Researcher: The target is a vertebrate cystatin-B-like protein, with this sequence: MAMMCGGVGCAVPANAETQAMCDQVKVKVEEHTGKKFDKFVAVSFKEQCVHGTNFFIQVDIGNEEYLHFRVHKALTCDEGGKLSLHSVQEGKRQGDEIKYF

The starting minibinder is: SLLQLLLLRRLVRRIVRVARKYFSKEEVASIREDLNLIVRESKSAEEAIMYIRKFRVTTAEEILSAKDARRFKRRARRLIRRAARRVRAAA

Modelled complex:
Amino acid sequence: MAMMCGGVGCAVPANAETQAMCDQVKVKVEEHTGKKFDKFVAVSFKEQCVHGTNFFIQVDIGNEEYLHFRVHKALTCDEGGKLSLHSVQEGKRQGDEIKYF
Amino acid sequence: SLLQLLLLRRLVRRIVRVARKYFSKEEVASIREDLNLIVRESKSAEEAIMYIRKFRVTTAEEILSAKDARRFKRRARRLIRRAARRVRAAA
Repeated sequence: MAMMCGGVGCAVPANAETQAMCDQVKVKVEEHTGKKFDKFVAVSFKEQCVHGTNFFIQVDIGNEEYLHFRVHKALTCDEGGKLSLHSVQEGKRQGDEIKYF
Repeated sequence: SLLQLLLLRRLVRRIVRVARKYFSKEEVASIREDLNLIVRESKSAEEAIMYIRKFRVTTAEEILSAKDARRFKRRARRLIRRAARRVRAAA
């Protein structure tokens, strides 16, 4: 839909690939926050083209609480699409806009 | 080349300085991180310039008002054009 290089695009509903990325970094997010998550369901995301892609993902962690975190996916030809967790924002609610961070 | 790398690092610092006028403190920190990522991961100075040129447009358009986006994009474009010429001359 909206593939924008260098900027943060419009939020789109999460898909299976979004959830797969969340599942791959879940342990690192838990380490970062010091919490264990029973529910870790991707809701929406924004993407940003840099060198590779930054994904800013909204995740439902239950009890009407959400996380926003960013993951960098390297270019396929460089690092085979390696995911790197960069930052996590806690204390989000439904309807909180995914912002550039 | 070392000269090209130094030119790119200087470009990043100058874009960040301009960005402080338009973006929040947190946004500027992320812009610096993403620009440094582009410089570090690009295979050539020309490639880095290409990604930086694109990054300035889409970041401004997503985050800033139309007026501020136009101003930031114009100022960053001037810095990028100057750096691109110096990088080509250093090749």

Modeller: Every structure and binding effect discussed here is a prediction, not a measurement.

Researcher: The binder's Leu37, in helix 2, rests against target His51 and His72. What does L37Y do?

Modeller: Predicted binding is reduced. Tyrosine reaches both histidines, but binder Asp34 and Phe55 lose touch with target Val50, so the larger ring may disturb the neighbouring fit.

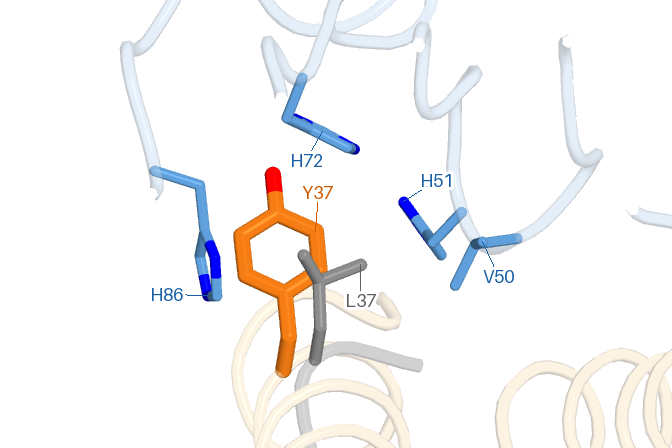
L37Y beside target Val50, His51, His72 and His86, with the old side chain gray, the new one orange and target residues blue. The close-ups each come from a single predicted structure, whose polar contacts are dashed; only those that persist from model to model count as bonds in the text.

Researcher: Binder Ile31 lies against target Tyr100 and shares a backbone hydrogen bond with it. How about I31L?

Modeller: Predicted binding is essentially unchanged. Leucine keeps the hydrogen bond but loses the packing, which seems dispensable here. The starting design remains the reference.

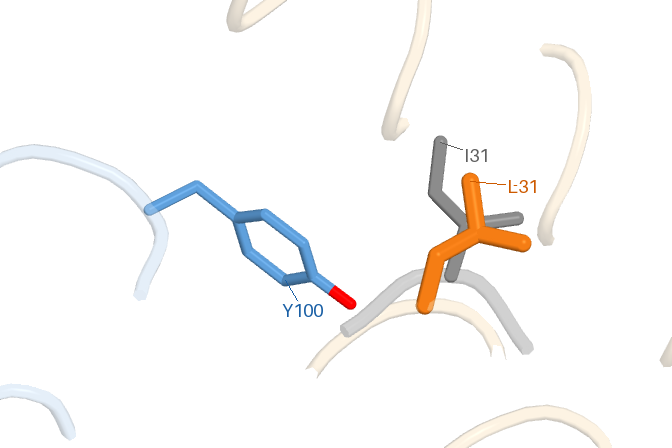
I31L with target Tyr100.

Researcher: Binder Glu27 touches target Tyr100, Glu41 contacts target His51, and Glu62 meets target Val8 and Gly9 while pairing with Lys46. What if E27D, E41M and E62N come together?

Modeller: That variant comes out far behind in the prediction, with no reliable bound arrangement. It cannot tell us which mutation is responsible.

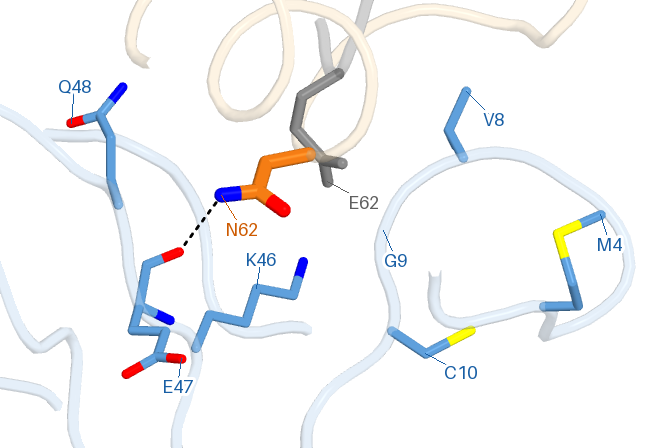
E62N with target residues including Val8, Gly9 and Lys46.

Researcher: In helix 3, binder Lys54 leans on target Cys5. And K54M?

Modeller: Predicted binding is reduced. Methionine still touches Cys5, while binder Asp34 and Phe55 come away from target Val50. The contacts don't reveal why.

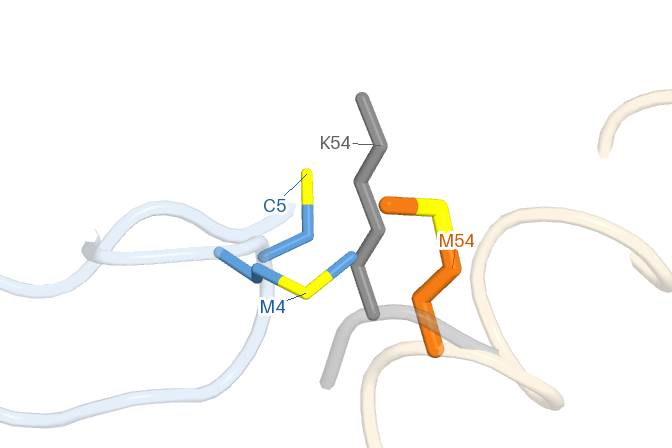
K54M with target Met4 and Cys5.

Researcher: Binder Ser30 nestles against target Tyr100 and Phe101, hydrogen bonding to both. What happens with S30R?

Modeller: It falls behind in the prediction. Arginine still touches both residues, but loses the hydrogen bonds and puts a positive charge near target Arg70. Repulsion and bulk probably both hurt.

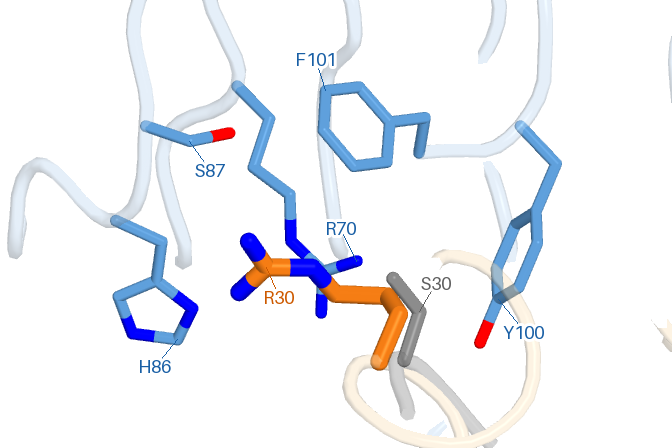
S30R with target Arg70, His86, Tyr100 and Phe101.

Researcher: What about E27D alone, at the binder glutamate touching target Tyr100?

Modeller: Predicted binding is sharply reduced, and no dependable placement emerges. This mutation alone could account for the earlier triple's result. The charge is the same, so the shorter reach may be the trouble.

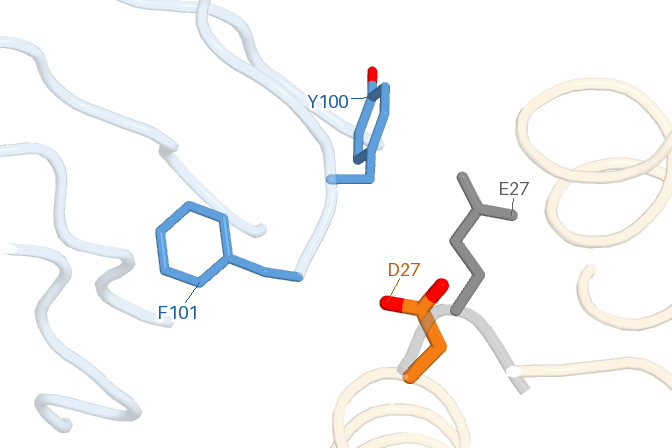
E27D with target Tyr100 and Phe101.

Researcher: Binder Asp34 forms a salt bridge with target Arg70, hydrogen bonds to Asn54 and Tyr100, and touches Val50. How does D34L fare?

Modeller: It comes out far behind in the prediction, without a trustworthy pose. Leucine's side chain can make none of those polar bonds, which likely anchor helix 2.

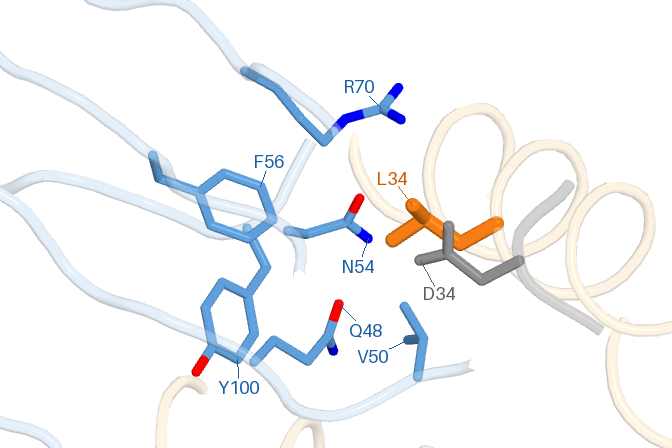
D34L with target Val50, Asn54, Arg70 and Tyr100.

Researcher: Binder Phe55 covers target Gly6 and Val50. What does F55L give?

Modeller: Predicted binding is reduced, and the binder's position becomes uncertain. Being hydrophobic may not be enough here without the broad, flat ring.

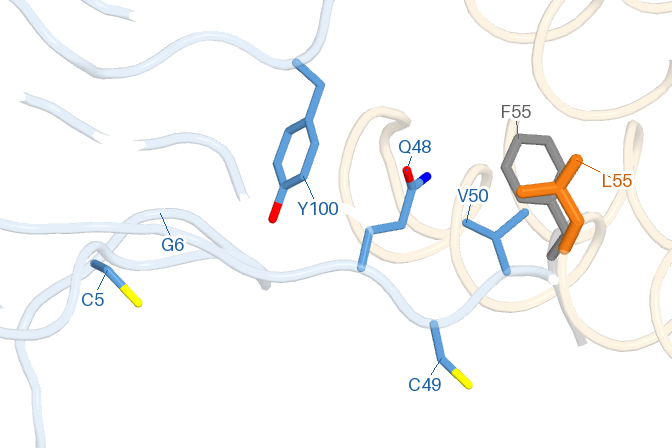
F55L with target Gly6, Gln48, Val50 and Tyr100.

Researcher: Take E41K, K43R and F55R together. Binder Glu41 contacts target His51, loop residue Lys43 pairs with target Asp78, and Phe55 sits on target Gly6 and Val50.

Modeller: The combination lands behind in the prediction. Lys41 keeps touching His51 and pairs with target Glu79, but Arg43 only grazes target Cys77, and Arg55 lies on target Gln48 instead. Losing the ring could matter, though no mutation is isolated.

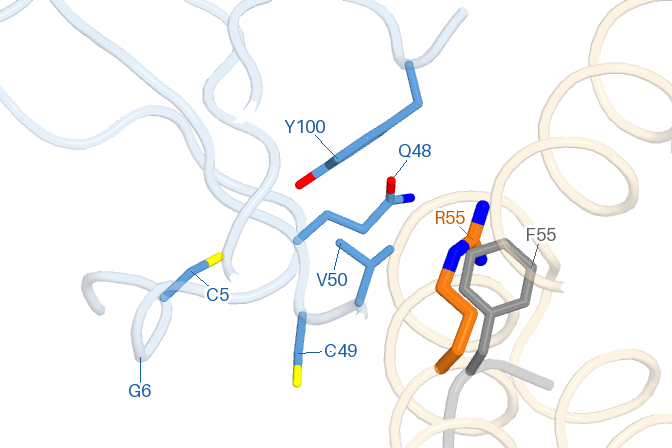
F55R with target Gly6, Gln48, Val50 and Tyr100.

Researcher: Back at binder Glu27, against target Tyr100, what about E27Q?

Modeller: Predicted binding stays about the same. Glutamine preserves the contact. Together with the aspartate result, this suggests length matters more than charge.

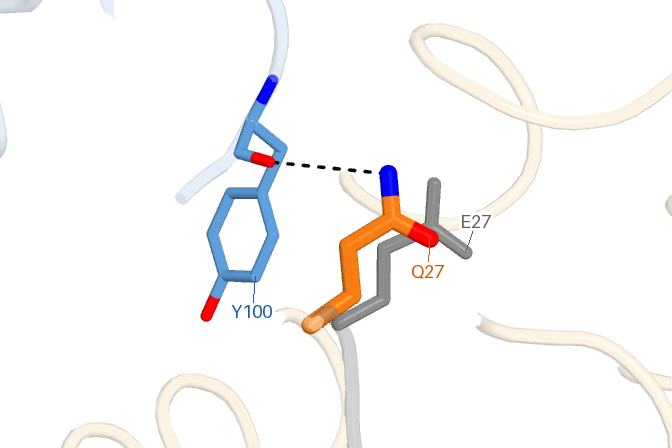
E27Q with target Tyr100.

Researcher: And K43H, at the binder lysine paired with target Asp78?

Modeller: Predicted binding is practically unchanged. Histidine hydrogen bonds to Asp78, so the salt bridge appears optional. The reference is still the starting design.

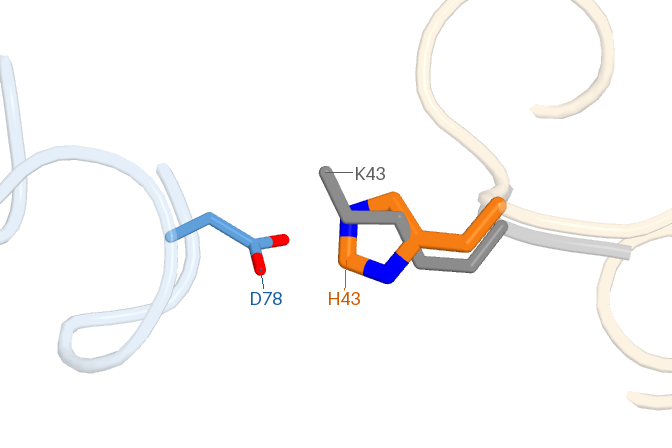
K43H with target Asp78.

Researcher: Binder Glu62 touches target Val8 and Gly9 and forms a salt bridge with Lys46. What does E62M do?

Modeller: Predicted binding is improved, and this becomes the reference. The binder shifts, and methionine settles against target Lys46, Gln48, Phe56 and Tyr100. A flexible nonpolar chain probably suits that partly aromatic patch better than a charge does.

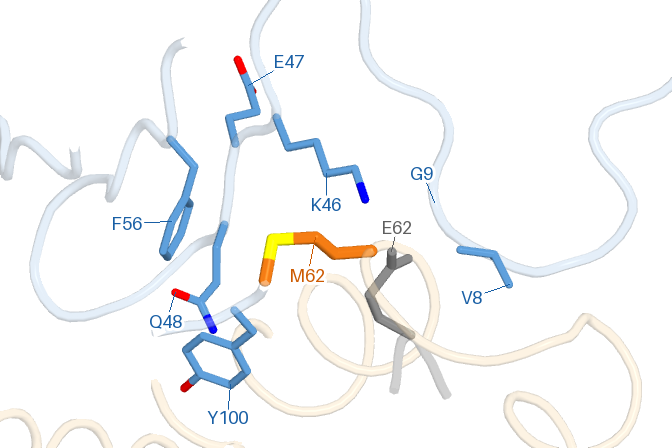
E62M with target Val8, Lys46, Gln48, Phe56 and Tyr100.

Researcher: Binder Leu64, in a loop, only brushes target Val8 and Gly9. How about L64M?

Modeller: It comes out behind the new reference in the prediction. Met64 reaches target Glu97, but binder Met62 loses target Gln48 and binder Ile63 loses target Tyr100. The new contact may come at its neighbours' expense.

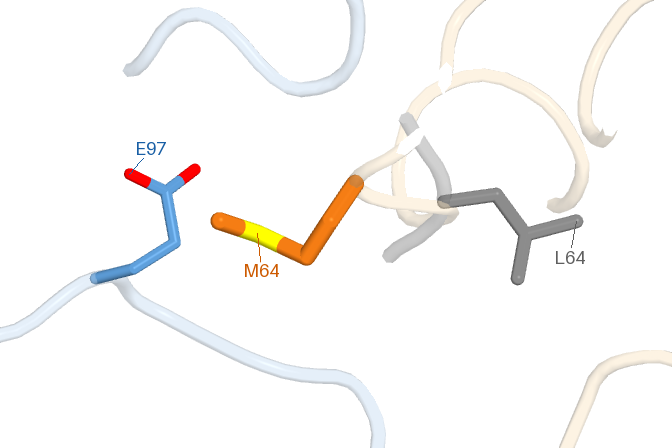
L64M with target Glu97, the old binder overlaid on the new pose.

Researcher: Binder Thr58 now lies on target Gln48 and Cys49, hydrogen bonding to the Cys49 backbone. What about T58F?

Modeller: Predicted binding is greatly reduced. The ring touches target Val8 and Gln48, but the hydrogen bond disappears and binder Met62 again loses Gln48. This spot seems to suit something small and polar.

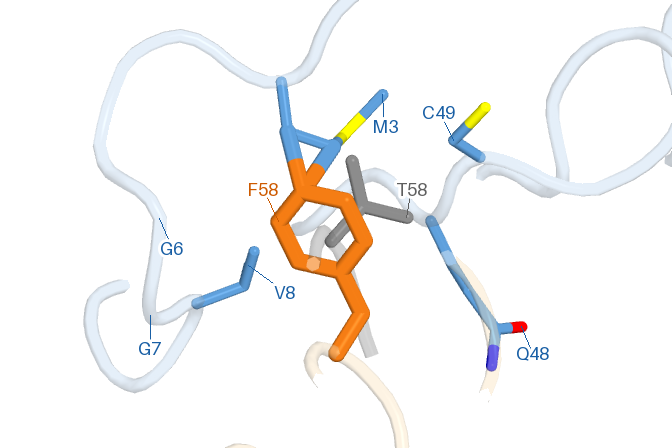
T58F with target Val8, Gln48 and Cys49.

Researcher: Binder Glu41 rests on target His51. What does E41K do by itself?

Modeller: It comes out ahead in the prediction and joins E62M in the reference. Lysine keeps the packing and adds a backbone hydrogen bond with His51. Positive charge may also suit the nearby target Asp78 and Glu79, although no salt bridge appears in this variant.

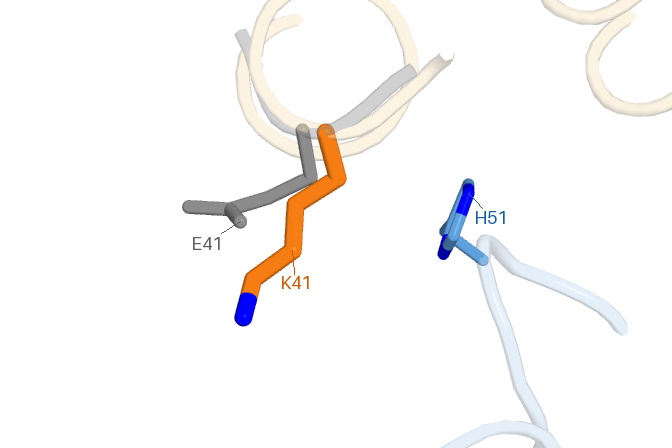
E41K with target His51.

Researcher: Binder Phe55 currently contacts target Gln48 and Val50. And F55Y?

Modeller: Predicted binding is strongly reduced. Tyrosine keeps both contacts and hydrogen bonds to target Tyr100, but binder Ser30 loses its backbone hydrogen bond to that residue and Ile31 loses its packing there. The hydroxyl may disrupt the arrangement around Tyr100.

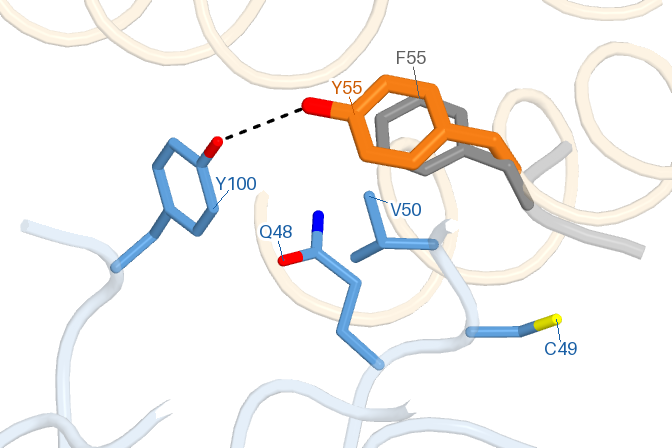
F55Y with target Gln48, Cys49, Val50 and Tyr100.

Researcher: Consider E27Q, E61D and I63G together. Binder Glu27 and Ile63 touch target Tyr100, while Glu61 makes backbone hydrogen bonds with target Val8 and Gly9.

Modeller: Predicted binding is improved, and all three enter the reference. Gln27 adds a hydrogen bond to the Tyr100 backbone, while Asp61 and Gly63 hardly reach the target. Binder Lys41 now pairs with target Asp78, and binder Asp34 regains its bond to target Asn54. The smaller residues may let the binder resettle, but credit cannot be assigned, and E27Q alone made little difference earlier.

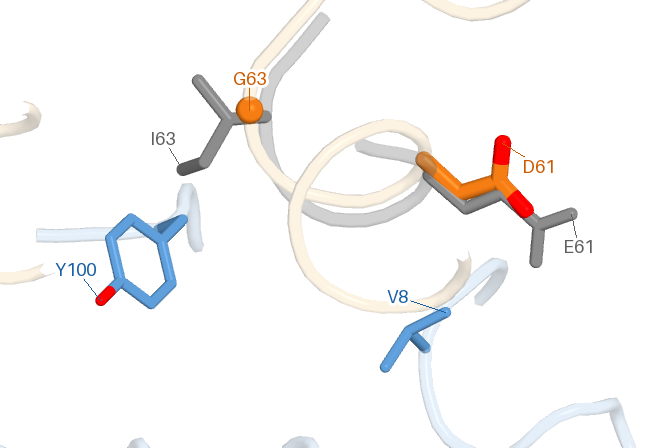
E61D and I63G with target Val8 and Tyr100, the old binder overlaid on the new pose.

Researcher: Binder Asp34 bonds to target Asn54, Arg70 and Tyr100. What does D34E give?

Modeller: It ends up far behind in the prediction. Glutamate keeps Asn54 and touches target Val50, but loses Arg70 and Tyr100. Given the leucine result too, this site probably needs both the charge and the length of aspartate.

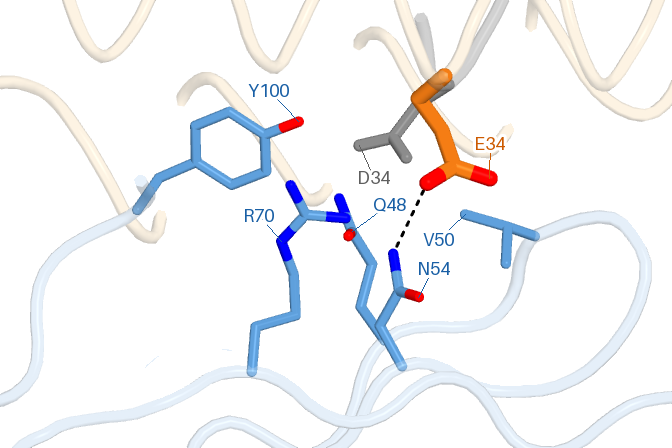
D34E with target Val50, Asn54, Arg70 and Tyr100.

Researcher: Which design is best overall?

Modeller: The one carrying E27Q, E41K, E61D, E62M and I63G. It comes out far ahead of the start in the prediction, with a confidently modelled interface.

Its sequence is: SLLQLLLLRRLVRRIVRVARKYFSKEQVASIREDLNLIVRKSKSAEEAIMYIRKFRVTTADMGLSAKDARRFKRRARRLIRRAARRVRAAA

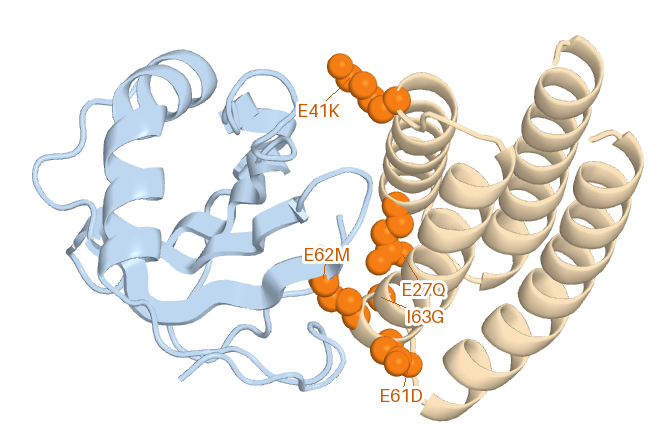
The final complex, with the target pale blue, the binder pale orange and side chains that differ from the start as orange spheres.

Researcher: What does this target want from a binder?

Modeller: The predictions favor surrounding target Tyr100 from two helices. In helix 2, that means glutamine or glutamate at binder position 27, a small serine at 30, and aspartate at 34 to engage target Asn54, Arg70 and Tyr100. Further along, leucine suits 37, and lysine suits 41 beside target His51 and Asp78.

In helix 3, they favor phenylalanine at 55 over target Val50, threonine at 58 beside target Gln48, and methionine at 62 against target Phe56 and Tyr100. Binder positions 31 and 43 tolerate the swaps tried, while the smaller residues at 61 and 63 are supported only in combination with Gln27.

They argue against shortening 27, putting arginine at 30, adding large rings at 37 or 58, using methionine at 54 or 64, and replacing binder Asp34 or Phe55, even with a close chemical relative.